The target is a DUF2958 domain-containing protein from unclassified Elusimicrobiota, possibly a single domain of it.

Target sequence: MWNEPTRGELVKLPPLYSQDGEHTRDKIVHAHFFLGGCDWYITEYDGEDAYFGFAILFPGSGMAEWGYISFRELKALKAKGVFEVDFDGHWTPTKVSEIQKIVEEGGCW

Starting minibinder: SLVELKLRVASLRNLAAAEEVTVVVDREALRRGAPVDVTVNGEEYTARFRLRPDGDRLTRALARNERTGETLTVSPLAAVVVN

In silico complex, binder last:
């Protein structure tokens, strides 16, 4: 992974299931990873490996979906043998409904 | 009741090598997030699904091989109730 989140950034993420009481469009995305046209919008983390969030793996293909995301797999991911996932260090907590890519890919319910 | 799930199983590192598998699970156990056993190339993985926010459809899951620690991405493609 090109930029990895620090421990301080990881401890700010809400635990799994902590946003279950919110409508999807009102849930908060606390972190963002990206690689080319792929995006991982993170709402929750188990403190070890499992994120929960919205993953866009093939933009415009219908392959975007909410689900669990492995931190180990993100760290090991390489595109074209050299490009690694990047942690978006400028991300600010943002509502799902305000994230255009999630809305466009059908993740805002 | 029983549900037949068609699943797409792949590693994020090699999505082009995705496989499709079918499993039969108890519908109520699935809705409660009970573990689902999935066999891929002779190796056994365990996955837990949860419902999409606002819906009845399942989310994408991680399947873990407890013997090796290997993790695969599991995407539900279809679900059919079986009597």

Nothing here rests on a binding measurement: every structure and every effect is a prediction.

The first mutant, G33->R, is predicted to bind about as well as the starting design. Glycine at this binder loop position makes no lasting contact, whereas arginine lies against target Y17 and forms a salt bridge with target D20. The pairing is chemically reasonable but brings no clear gain. The starting design remains the template, the best design so far, on which the next mutant is built.

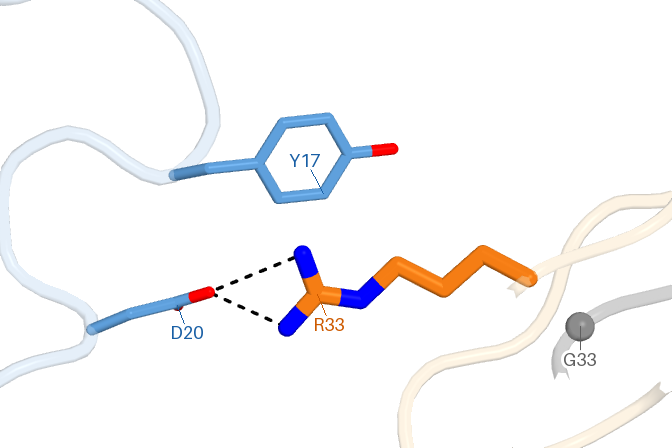
G33->R beside target Y17 and D20, with the old side chain gray, the new one orange and target residues blue. Only one of the repeated predictions is pictured each time, with dashes for its possible hydrogen bonds; the text goes by what most predictions agree on, which may be fewer bonds.

The double mutant A61->G/L77->R is favored by the calculation. Binder position 61, in a strand, only grazes target Y68 as either alanine or glycine, and binder position 77 has no persistent contact before or after. Elsewhere, binder R48 gains a salt bridge with target D46, while binder L62 loses contact with target Y68. The benefit may be indirect and cannot be assigned to either change alone. Both enter the template.

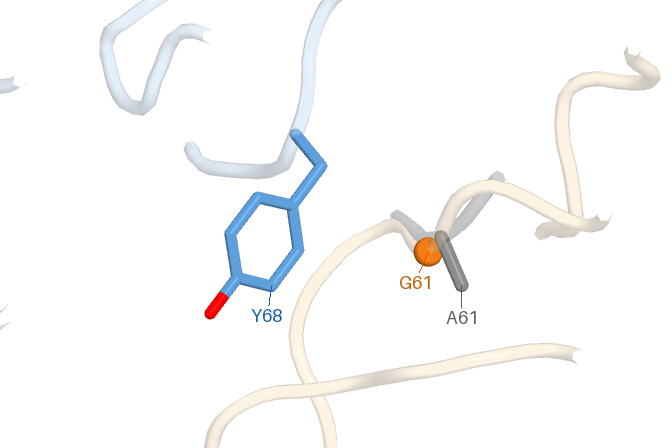
A61->G next to target Y68.

G33->R, made on this new template, is predicted to bind better. The arginine again meets target Y17 and pairs with D20. Binder L62 also regains target Y68, although binder T71 loses target E73. Since the same local contacts gave no advantage earlier, their value seems to depend on how the rest of the binder sits. R33 is carried forward.

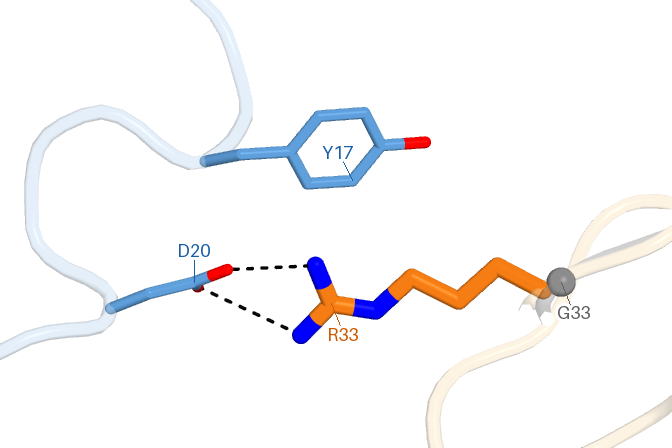
G33->R with target Y17 and D20.

R60->K/L62->E is strongly disfavored by the calculation. In the template, the backbone of binder R60 hydrogen-bonds to the backbone of target W66 and Y68, in the manner of paired β-strands. R60 also touches target E65 and hydrogen-bonds to the backbone of target M63, while binder L62 covers target Y68 and S70. The mutant cannot be placed reliably on the target, so its contacts are unknown. A shorter cation and a carboxylate beside an aromatic ring could each disturb this strand, but their effects are not separated.

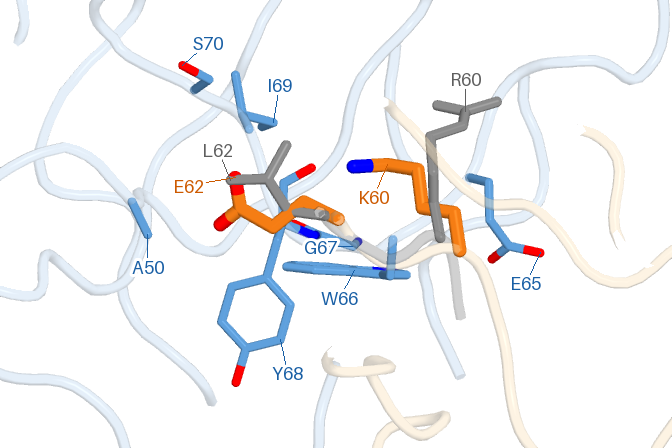
R60->K/L62->E laid onto the earlier design's pose, with target A50, E65, W66, G67, Y68, I69 and S70.

With R33->L/R48->I, the binder is predicted to bind worse. Leucine at binder position 33 keeps neither the contact with target Y17 nor the salt bridge with D20. Isoleucine at binder strand position 48 still touches target Y68 but cannot pair with D46. Both changes withdraw a positive charge from an acidic partner, a likely cost that they may share.

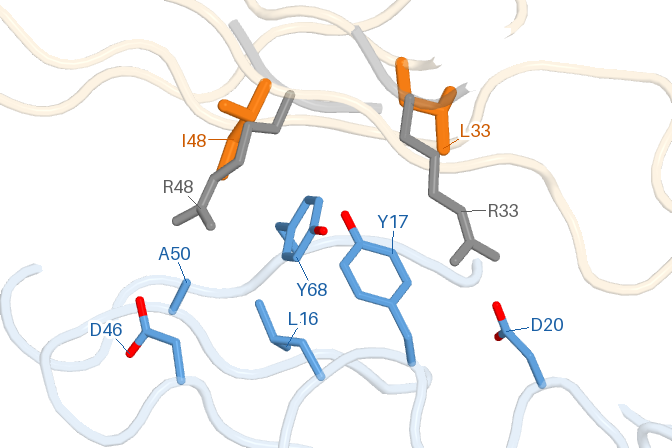
R33->L/R48->I among target L16, Y17, D20, D46, A50 and Y68.

The calculation disfavors R33->G/D37->E. Glycine gives up the salt bridge with target D20 and scarcely reaches Y17, while binder strand position 37 stays out of contact with either acid. Binder L62 loses target Y68 and binder T71 recovers target E73, reversing the shifts that accompanied R33. Removal of the arginine is the likelier cause, though the mutant does not isolate it.

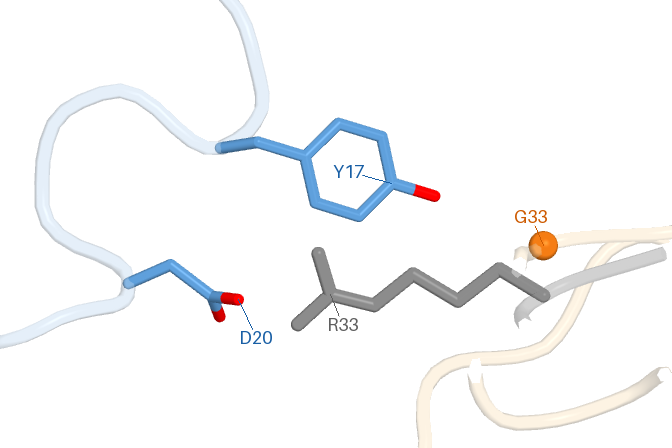
R33->G near target Y17 and D20.

L12->M/G69->E is predicted to bind worse. Binder L12, in a loop, nestles against target L57, E73 and L77. Methionine preserves the backbone hydrogen bond to E73 and touches E73 and L77, but lets go of L57. At binder strand position 69, glutamate gains a backbone hydrogen bond to target R72, which glycine only brushed. The branched leucine may fit the hydrophobic patch better, although replacing the glycine could carry its own cost.

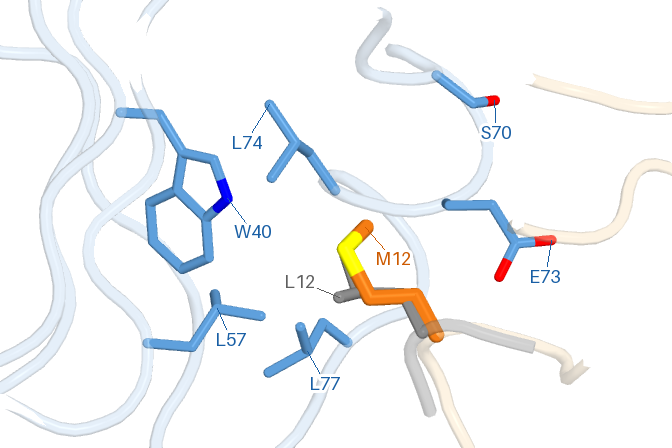
L12->M with target W40, L57, S70, E73, L74 and L77.

The single change P53->K is disfavored by the calculation. The proline ring in this binder loop rests against target W109, and lysine finds no regular partner. The salt bridge to target E65 also passes from binder R52 to binder R60. Proline restricts the backbone, so the penalty may reflect a looser loop as well as the lost contact.

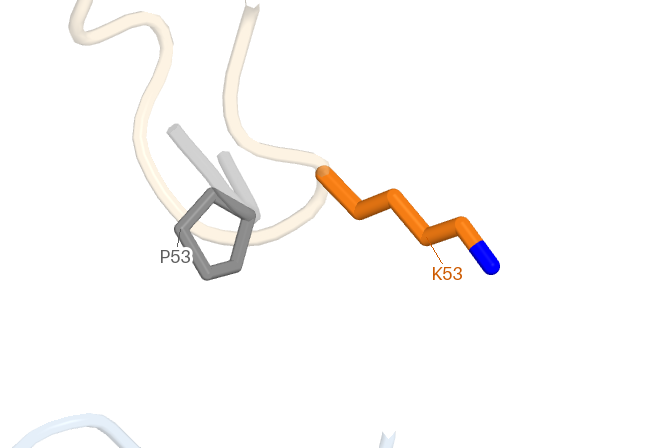
P53->K with the old binder laid onto the new pose; no target residue is close enough to be drawn.

R52->L is predicted to bind better. Arginine at this binder loop position forms a salt bridge with target E65 and touches W109. Leucine surrenders the bridge but contacts target F52, W66 and W109, an aromatic cluster that plausibly suits a compact hydrocarbon better than a charge. Binder D54 gains a hydrogen bond to the backbone of target T24, and binder L12 and L15 pick up target W40 and L57, respectively. Binder P53 loses target W109 and binder R50 loses a hydrogen bond to target Y68. L52 joins the template.

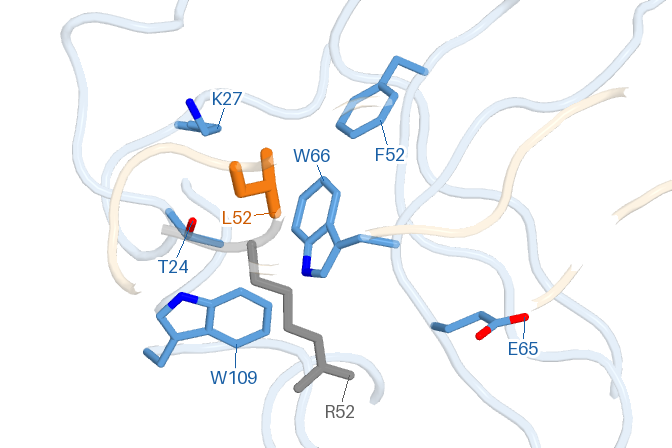
R52->L amid target T24, K27, F52, E65, W66 and W109.

For A79->F, the prediction is much worse binding. Neither residue at this binder strand position is in sustained contact with the target. Yet binder L52 loses target F52 and W66, and binder L12 loses W40, while binder R50 recovers its hydrogen bond to target Y68. The bulky ring may distort the binder and so act on the interface from a distance.

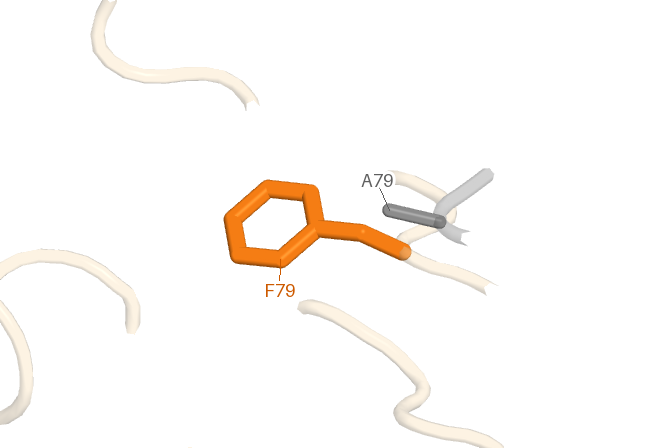
A79->F, with no target residue near enough to be drawn.

A16->G leaves predicted binding essentially unchanged. This binder loop position does not engage the target with or without its methyl group, and the template keeps alanine.

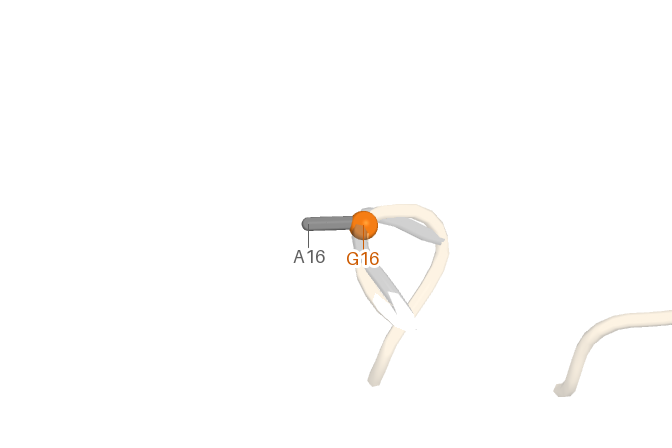
A16->G, with no target residue within drawing range.

The calculation heavily disfavors R60->L. Leucine in the binder strand retains the backbone hydrogen bonds to target W66 and Y68 and still touches E65, but it cannot form the salt bridge that R60 makes with E65 in this template. Binder S75 also loses its hydrogen bond to that glutamate, amid other shifts. Strand pairing alone thus seems insufficient, probably because the target's carboxylate is left beside a nonpolar group with fewer polar partners.

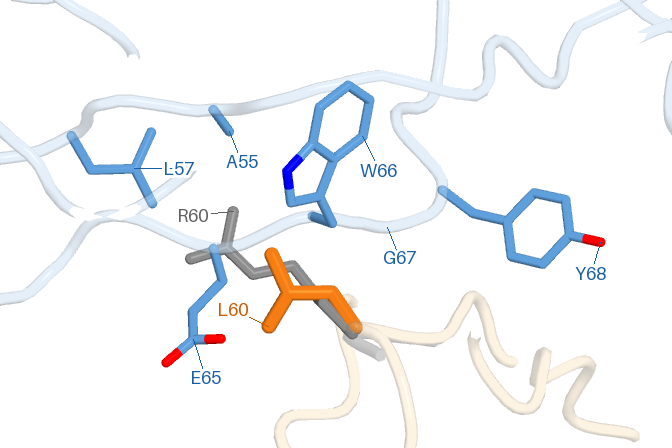
R60->L with target A55, L57, E65, W66, G67 and Y68.

R50->A is predicted to bind far worse. From its binder loop, R50 lies against target Y17, F52 and Y68 and forms salt bridges with D20 and E44. Arginine suits such a site because its long chain and flat guanidinium can lie along rings while pairing with carboxylates. Alanine keeps only Y68, and binder R48 loses its hold on target D46 and Y68, suggesting that R50 also positions its neighbors.

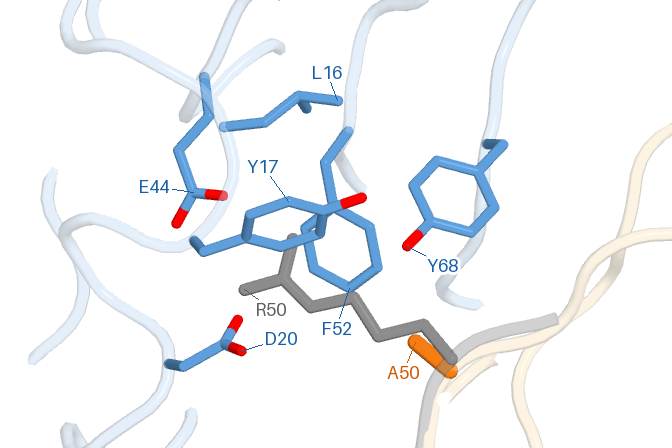
R50->A among target L16, Y17, D20, E44, F52 and Y68.

On its own, R33->G is disfavored by the calculation. In this template binder R33 lies against target Y17 and hydrogen-bonds to it, and glycine does neither. Arginine is therefore preferred here even without a salt bridge to target D20, which points to the tyrosine as a useful partner.

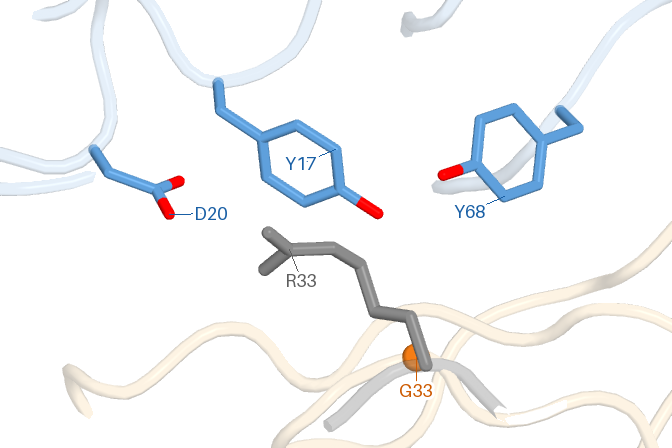
R33->G with target Y17, D20 and Y68.

The calculation barely distinguishes L15->M from the template. Leucine in this binder loop touches target L57 and F58, while methionine keeps only L57, so the site appears to tolerate some variation in hydrophobic shape. Binder L12 also loses target W40, a contact that seems dispensable by itself. Leucine stays.

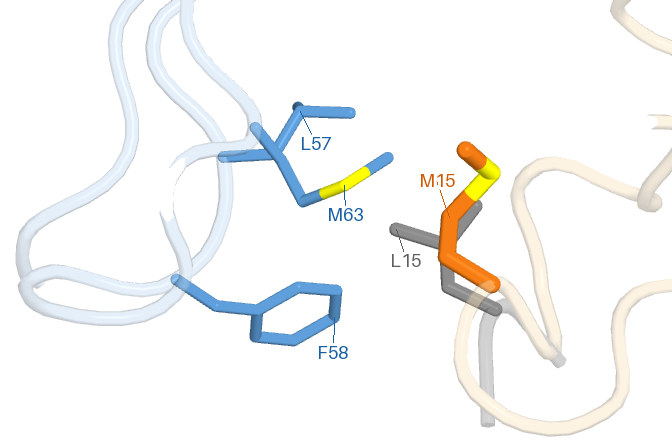
L15->M beside target L57, F58 and M63.

L12->P/R33->G is predicted to bind much worse. Proline at binder position 12 touches only target E73, giving up W40, L57, L77 and the backbone hydrogen bond to E73. Binder L15 comes away from target L57 and F58 as well, and G33 hardly reaches target Y17. The penalty exceeds that of R33->G alone, which implicates the proline. Its short, constrained ring probably cannot fill the hydrophobic patch or preserve the shape of the loop.

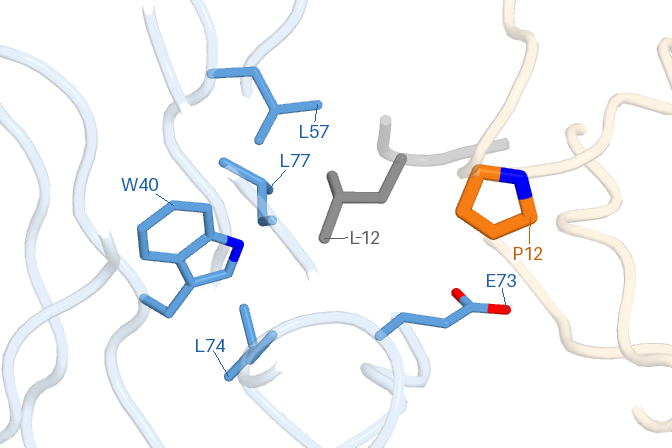
L12->P with target W40, L57, E73, L74 and L77.

L62->K is disfavored by the calculation. Lysine in the binder strand keeps contact with target Y68 and gains a salt bridge with E73, but loses S70. Binder R48 is meanwhile parted from target D46 and Y68. The new ion pair apparently does not repay these losses, and this surface seems to prefer leucine to a charged side chain.

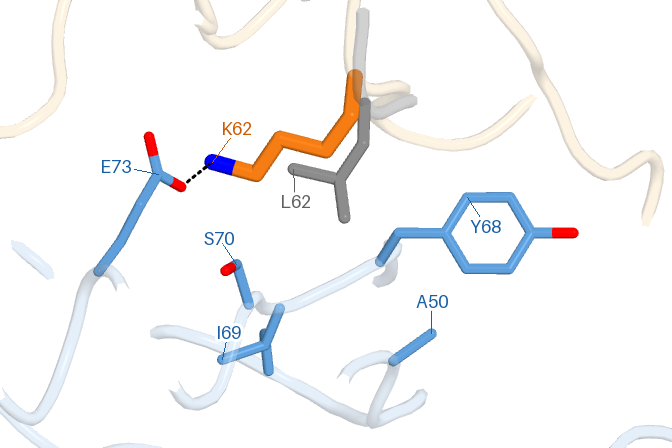
L62->K with target A50, Y68, I69, S70 and E73.

T59->P is predicted to bind better. Threonine and proline at this binder loop position both contact target F52 and W66, and the only difference elsewhere is that binder R57 loses target W109. The list of partners therefore does not explain the gain. Proline may present a more nonpolar face to the rings, or stiffen the backbone just before the strand that begins at binder R60. It is added to the template.

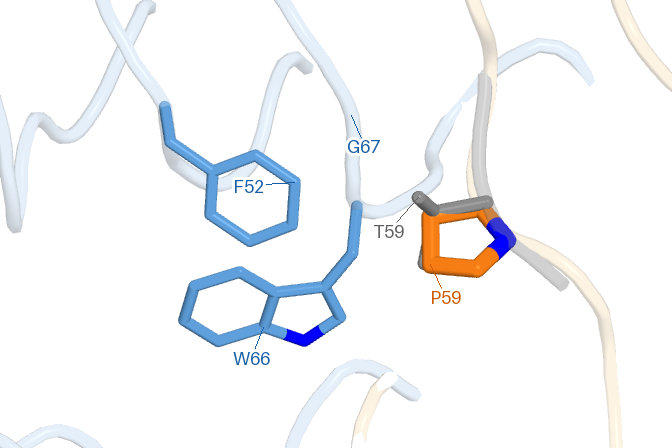
T59->P against target F52, W66 and G67.

N14->V/V80->T is strongly disfavored by the calculation. Neither binder position, 14 in a loop or 80 in a strand, holds a contact with the target before or after. Binder L12, L15 and R48 lose target L74, L57 and Y68, respectively, while binder T71 gains a hydrogen bond to target E73. An effect on the binder's own structure is possible, but the contacts do not account for so large a penalty or show which change causes it.

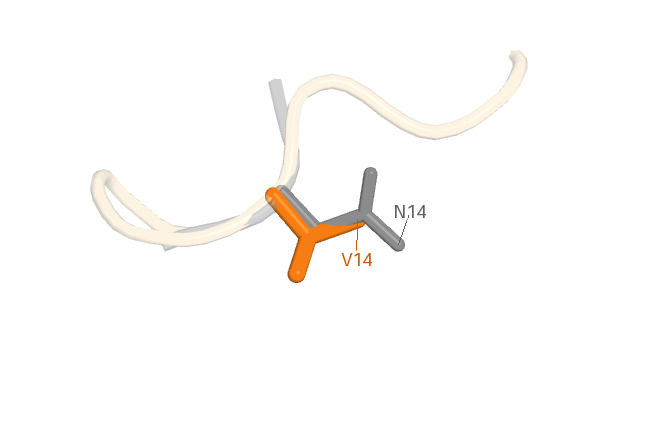
N14->V, with no target residue close enough to be shown.

The best design overall carries G33->R/R52->L/T59->P/A61->G/L77->R. It is predicted to bind far better than the starting design, and its interface is modelled with confidence.

Final minibinder: SLVELKLRVASLRNLAAAEEVTVVVDREALRRRAPVDVTVNGEEYTARFRLLPDGDRLPRGLARNERTGETLTVSPRAAVVVN

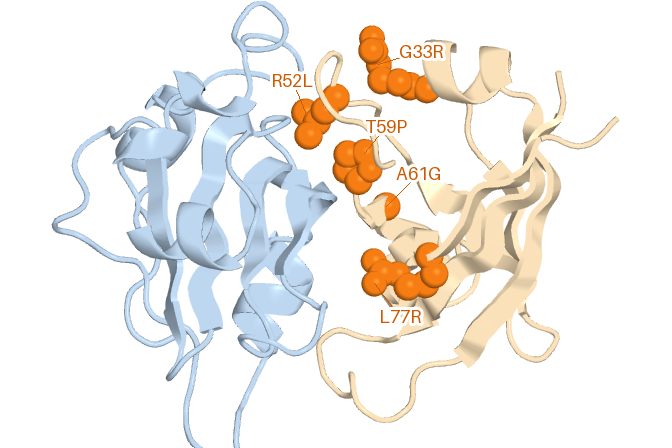
The whole final complex, with the target pale blue, the binder pale orange and side chains that differ from the start as orange spheres.

Against this target, the predictions favor a binder strand that pairs with the backbone of target W66 and Y68, with arginine at binder position 60 to meet target E65 and leucine at 62 to cover target Y68 and S70. They also favor arginines where the target's acids adjoin its aromatic rings. Binder R50 matters greatly, spanning target Y17, F52, Y68, D20 and E44. Binder R33 adds to the hold on target Y17, though its benefit depends on the surrounding design. Binder R48 pairs with target D46 and binder R77 with target E65 in the final model, but neither is tested alone.

The nonpolar patches call for compact hydrophobic side chains. Binder L52 and P59 suit target F52 and W66, with L52 also reaching W109, and proline is preferred to lysine at binder position 53. Binder L12 fits against target L57, L74 and L77, supported by leucine or methionine at binder position 15.

The predictions argue against stripping the charge from binder positions 50 and 60, introducing one at 62, or placing proline at 12. A salt bridge is not automatically a gain, as arginine at 52 and lysine at 62 show. Nor are positions outside the interface necessarily free to vary: phenylalanine at binder position 79 and the paired changes at 14 and 80 are heavily disfavored without touching the target.